# A nanobody against a YlxR family protein

The surface this nanobody covers consists mainly of an alanine-rich helix, the C-terminal tail that follows it, and a short strand flanked by glycine-rich loops. It belongs to a YlxR family protein from Actinomycetota.

Target sequence: MGPERTCIGCRRRTPQAELARISWSDPDGGGQGGLVVGRGGVGRGAWLHPDVGCAEALRPGALARALRRPLTDGQVAALLTAWPPR

Starting nanobody: QVQLVESGGGPVEAGGSLRLSCAASGRTIDDLLIAWFRQAPGKEREFLSVLNWRRDKPSIADSVKGRFTMSRDPAKITVYLQMNGLKPEDTAVYYCAAGVLQLWGFILGPDFYNDWGQGTQVTVSS

Residues are numbered sequentially along each chain, not by an antibody scheme. Every structure and outcome here reflects a computer prediction of the interface, not a laboratory measurement. Each mutant is made from, and compared with, the best design so far, called the reference. All mutations are in the nanobody.

## The loops facing the helix, strand and tail

Problem: What does V100P, in CDR3, do to the interaction with the target?

Solution: It is predicted to loosen it greatly. V100 only grazes target R86, yet the mutant cannot be placed confidently on the target. Proline restricts the backbone and removes its amide hydrogen, so it may distort CDR3. The starting design remains the reference.

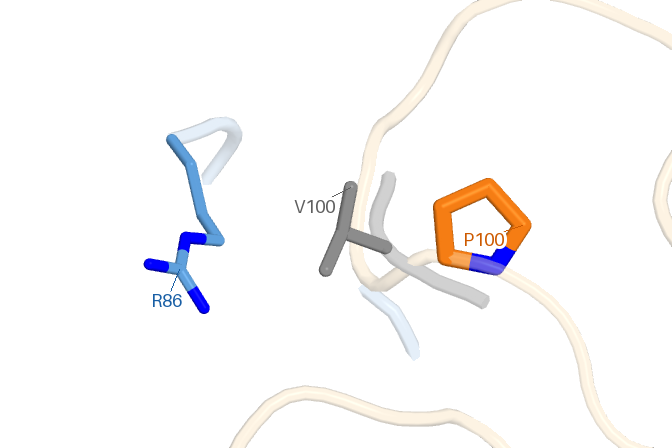
V100P near target R86, with the old side chain gray, the new one orange and target residues blue, as in all the close-ups. Throughout, dashed lines are the polar contacts of just the one model drawn; the text follows the consensus of the predictions, so the two can differ.

Problem: Would a mutant with S59K and I107T bind less well than the reference?

Solution: Yes, far less well in the prediction, with no reliable binding position. In CDR2, S59 rests on target A77 and hydrogen-bonds to T81, a spot that may not suit a long lysine. In CDR3, I107 lies near target L35, A78 and A82, where threonine would offer less nonpolar surface. Either mutation could be responsible, and neither is kept.

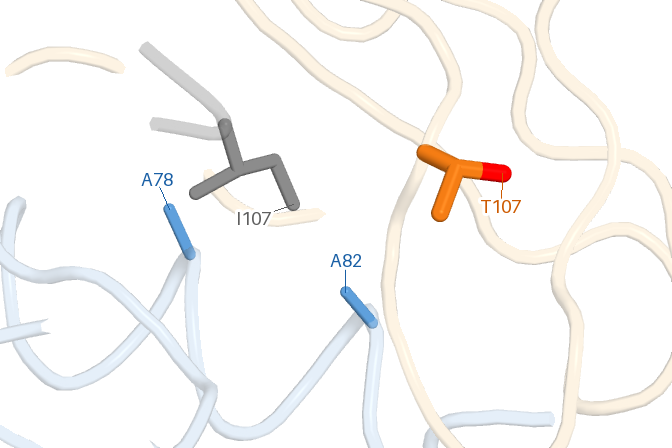
I107T by target A78 and A82, with the mutant overlaid on the earlier design's pose.

Problem: Does G105N leave the nanobody binding better or worse than the reference?

Solution: Neither; predicted binding is about equal. Like the glycine, N105 only brushes target strand residues L35, V36 and V37. Nanobody L101 gains contact with target V37, while W104 loses contact with target G38. There seems to be room for a side chain here, but the reference stays.

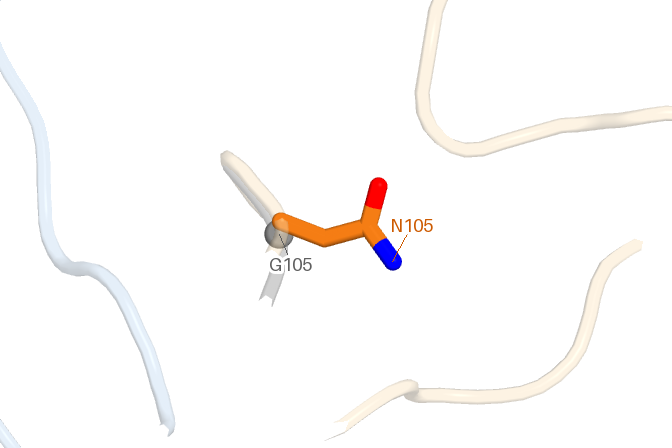
G105N, with no target residue close enough to be drawn.

Problem: How do L33Q and G105A together affect the interaction?

Solution: They are expected to weaken it severely, leaving no dependable pose. L33 in CDR1 covers target A82, while G105 skims the target strand. Since position 105 tolerates asparagine, suspicion falls on putting polar glutamine against alanine's methyl group, though L33Q is not tested alone. Both are dropped.

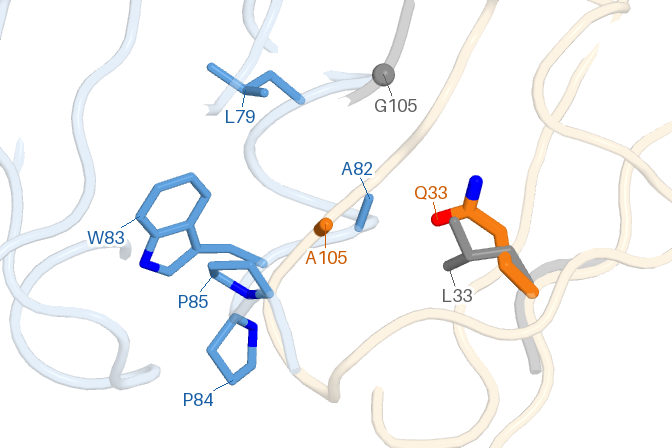
G105A and L33Q with target L79 and A82 to P85, the mutant overlaid on the earlier design's pose.

## CDR1 and CDR2 around the helix

Problem: Would L51T with R55F bind less well than the reference?

Solution: Yes, predicted binding is far poorer, and the pose becomes uncertain. L51 hardly reaches target T81. R55 lies against target V52 and hydrogen-bonds to the backbone of L80 and W83. Phenylalanine's ring cannot make those bonds, but threonine at 51 might instead unsettle CDR2, and this pair cannot separate the two effects. The reference is unchanged.

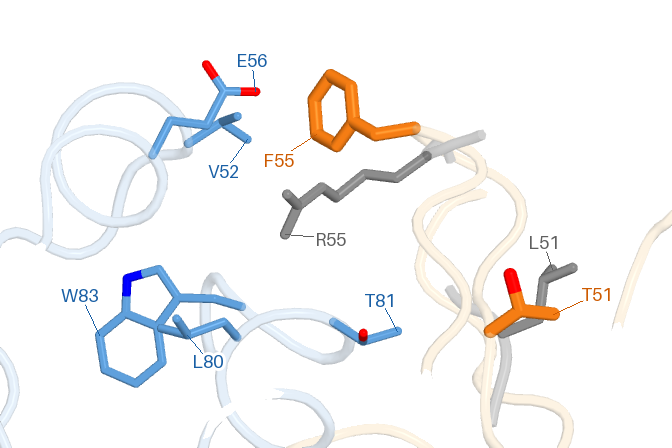
R55F and L51T with target V52, E56, L80, T81 and W83.

Problem: With I34F, does the nanobody bind better or worse than the reference?

Solution: Better, according to the prediction. Neither isoleucine nor phenylalanine at this CDR1 position touches the target consistently, although nanobody K57 now packs against target T81. The larger ring may adjust the nanobody's internal packing, but the contacts do not establish a cause. This mutant becomes the reference.

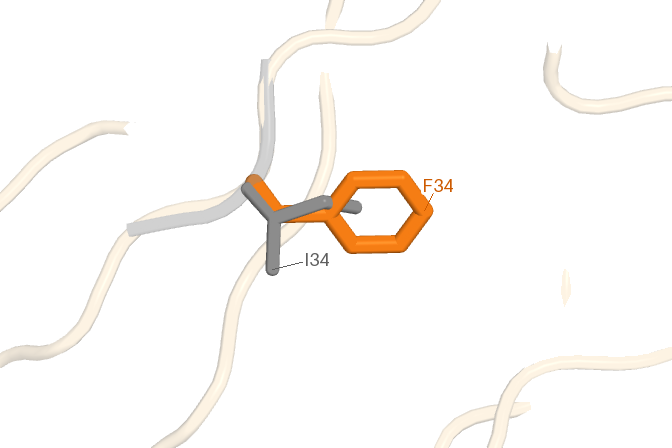
I34F, with no target residue near enough to show.

Problem: What does S59I do to the interaction?

Solution: It sharply loosens the modelled interaction, and no convincing pose remains. Isoleucine lacks the hydroxyl that bonds to target T81 and brings branched bulk up against target A77. The site probably needs a small hydrogen-bonding side chain, which also fits the earlier lysine result. S59 stays.

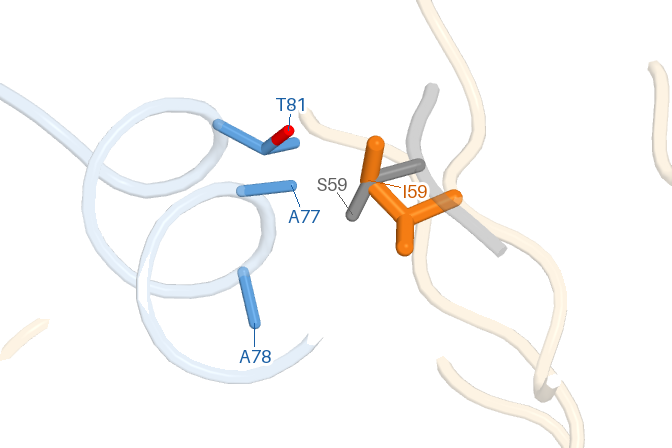
S59I beside target A77, A78 and T81.

## CDR3 along the strand and tail

Problem: Would a mutant carrying W104D, G105S and L108M bind less well?

Solution: No, it is predicted to bind better. Positions 104 and 105 keep their backbone hydrogen bonds to target V37. Where W104 leans on target G38, D104 hydrogen-bonds to the backbone of G40; a glycine-rich loop exposes its backbone, which may suit a small polar partner. M108 covers target Q75 and A78 as leucine does, and nanobody L103 loses contact with target P85. No single mutation can take the credit, and all three enter the reference.

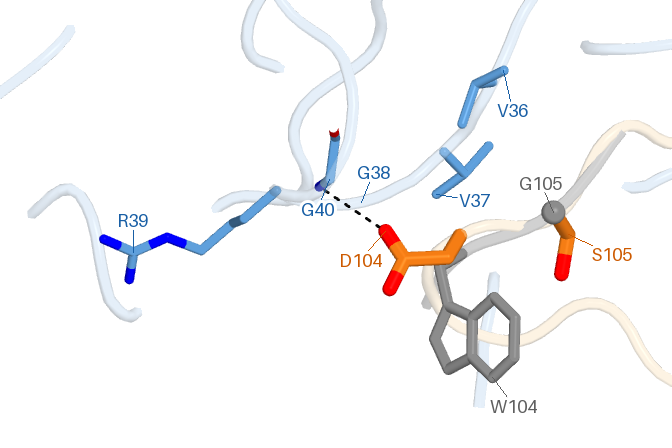
W104D and G105S along target V36 to G40.

Problem: Is the L101N mutant a stronger or a weaker binder than the reference?

Solution: Neither; the two look about equal in the prediction. L101 packs against target V37, A82, W83 and P85. Asparagine gives up V37 and W83 but hydrogen-bonds to the A82 backbone, and the backbone bond to target R86 persists. Elsewhere, nanobody R55 loses a salt bridge to target E56, and I107 loses contact with target L79. The new bond may offset these losses. L101 is retained.

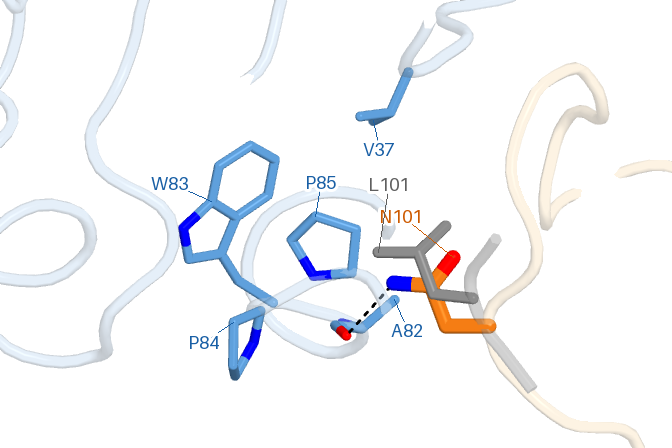
L101N among target V37, A82 and W83 to P85.

## The helix face and the start of the strand

Problem: What do N52D, S59D and F106Y do to the interaction?

Solution: They are predicted to loosen it drastically, with no trustworthy placement. N52 hydrogen-bonds to the backbone of target T81 and W83, and S59 also bonds to T81. Charged aspartate cannot donate hydrogen bonds, so two of them may fit poorly at this helix end. Tyrosine also adds a hydroxyl to the ring lying on target G33 and G34. The effects cannot be separated, and none is kept.

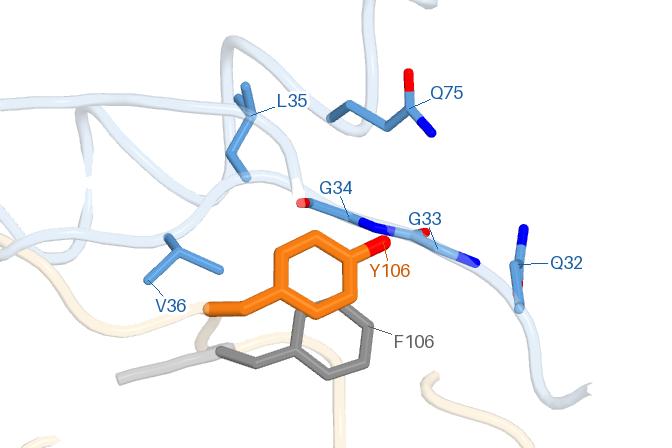
F106Y near target Q32 to V36 and Q75, with the mutant overlaid on the earlier design's pose.

Problem: Would L33R with L103I bind less well than the reference?

Solution: Yes, much less well by prediction. R33 still covers target A82 and adds hydrogen bonds to the backbone of A82 and P84. I103, like leucine, touches the target only lightly. Nanobody I107 gains a backbone bond to target L35, but R55 loses its bond to target T81 and K57 loses its packing there. The new bonds may not repay the cost of burying a charge, though L103I could also contribute. Both are discarded.

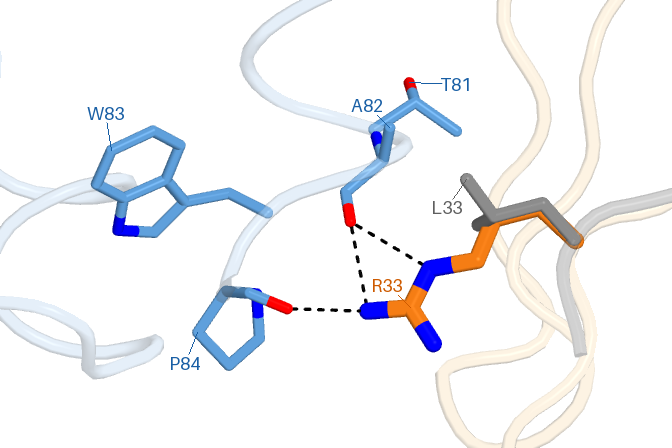
L33R against target T81 to P84.

Problem: Do F106N and M108L leave the nanobody holding the target better or worse than the reference?

Solution: Worse, as modelled. F106 packs on target G33 and G34, whereas N106 only skirts that stretch. L108 makes slighter contact with target Q75 and A78 than methionine does. Packing thins at both sites, so the pair alone cannot show which matters. The reference stands.

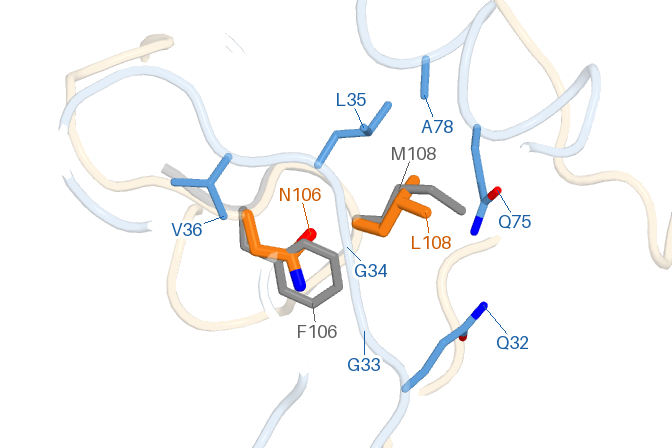
F106N and M108L with target Q32 to V36, Q75 and A78.

## CDR3 packing and the CDR2 tip

Problem: What does L101M do to the interaction?

Solution: It tightens the predicted interaction. M101 keeps target V37, A82 and P85 but loses the W83 contact and the backbone bond to R86. Nanobody D104 gains packing on target G38, while R55 loses its salt bridge to target E56. Flexible methionine may fit this nonpolar patch more comfortably, though the contacts alone do not explain the gain. M101 joins the reference.

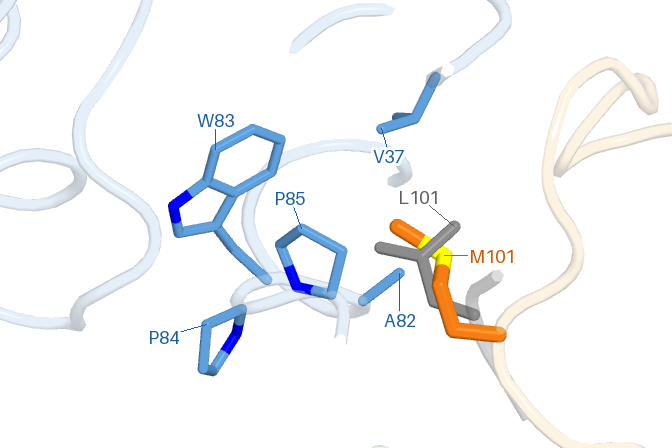
L101M among target V37, A82 and W83 to P85.

Problem: Would P58S with F106N bind less well?

Solution: No, this mutant is expected to bind better. Serine at 58, like proline, scarcely meets target T81. F106 here spreads across target S25, P27, G33, G34 and V36, while N106 packs only on G34, and nanobody L103 loses contact with target G38. Reduced contact does not explain the improvement; replacing proline may relax CDR2, but neither mutation is tested alone. Both are carried forward, and the ring at 106 appears dispensable.

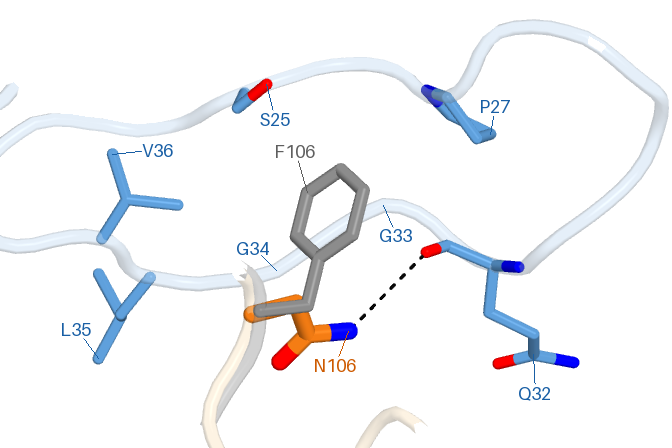
F106N with target S25, P27 and Q32 to V36.

Problem: Does the M108I mutant bind the target better or worse than the reference?

Solution: Worse, in the prediction. Methionine lies against target Q75 and A78, which isoleucine only grazes. Nanobody K57 and M101 gain contacts with target T81 and W83 respectively, and D104 loses target G38. A long, unbranched side chain probably reaches the helix better, consistent with the earlier M108L pair. M108 stays.

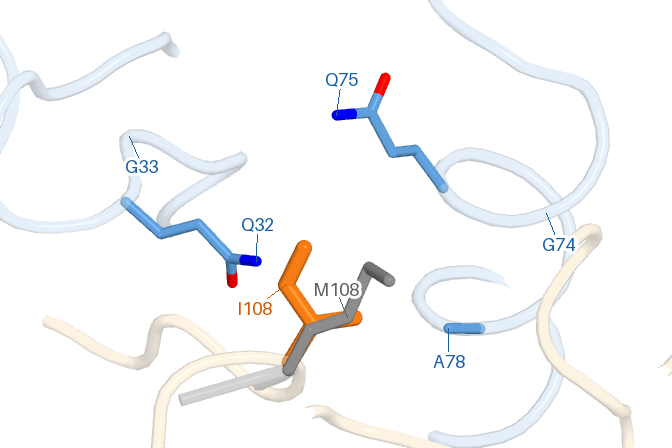
M108I near target Q32, G33, G74, Q75 and A78.

Problem: How does R55F alone affect the interaction?

Solution: Hardly at all; the predicted interaction holds. The ring keeps contact with target V52 and adds P84, but arginine's bonds to the backbone of L80, T81 and W83 disappear. Nanobody N52 loses its bond to target W83, while K57 bonds to the L80 backbone and packs on T81, perhaps compensating. This points toward L51T in the earlier pair, although the reference has since changed. R55 is retained.

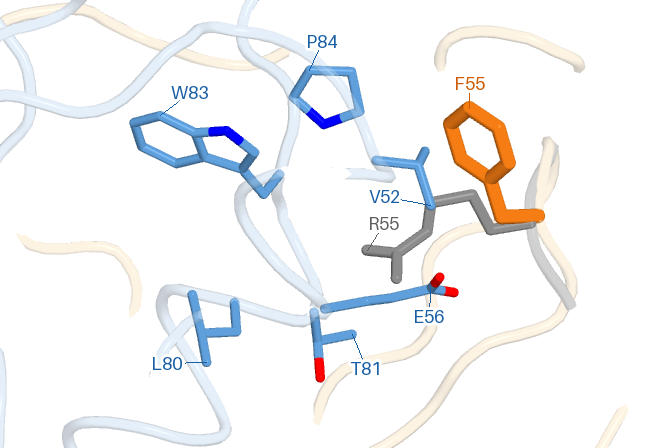
R55F with target V52, E56, L80, T81, W83 and P84.

## What this target wants from a binder

The best design is the reference obtained with P58S and F106N. It also carries I34F, L101M, W104D, G105S and L108M, and is predicted to bind far better than the start, with a confidently modelled interface.

Final nanobody: QVQLVESGGGPVEAGGSLRLSCAASGRTIDDLLFAWFRQAPGKEREFLSVLNWRRDKSSIADSVKGRFTMSRDPAKITVYLQMNGLKPEDTAVYYCAAGVMQLDSNIMGPDFYNDWGQGTQVTVSS

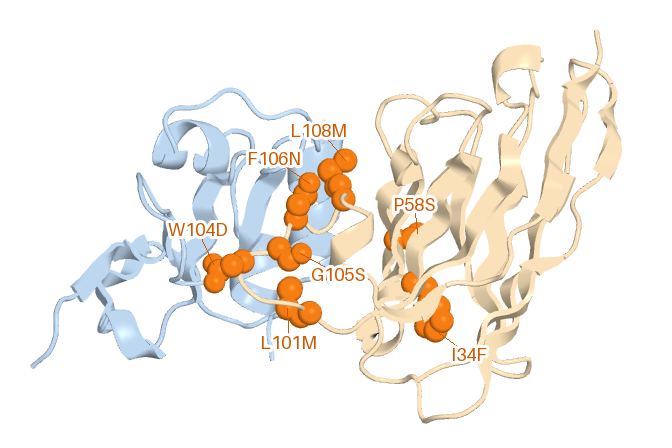
The final complex, with the target pale blue, the nanobody pale orange and side chains that differ from the start as orange spheres.

The predictions favor nonpolar cover for the target helix around A78 and A82, supplied by nanobody L33, F47, V50 and I107, with flexible methionines at 101 and 108. Beside that cover, they favor keeping small, neutral hydrogen-bonding residues at target T81, namely nanobody S59 and N52. Nanobody D62 bonds to target T72 and G74 at the helix's start, though it is never varied. Position 55 accepts arginine or phenylalanine.

Along the target strand, the favored design keeps backbone pairing with V37 and has small polar residues at nanobody positions 104 to 106, each adopted alongside other mutations. Away from direct contact, phenylalanine is preferred to isoleucine at nanobody position 34.

The predictions argue against proline at 100, bulk at 59 and isoleucine at 108. Less certainly, because the evidence comes from combined mutations, they disfavor charge at 52 or 59, threonine at 51 or 107, and polar replacements for L33.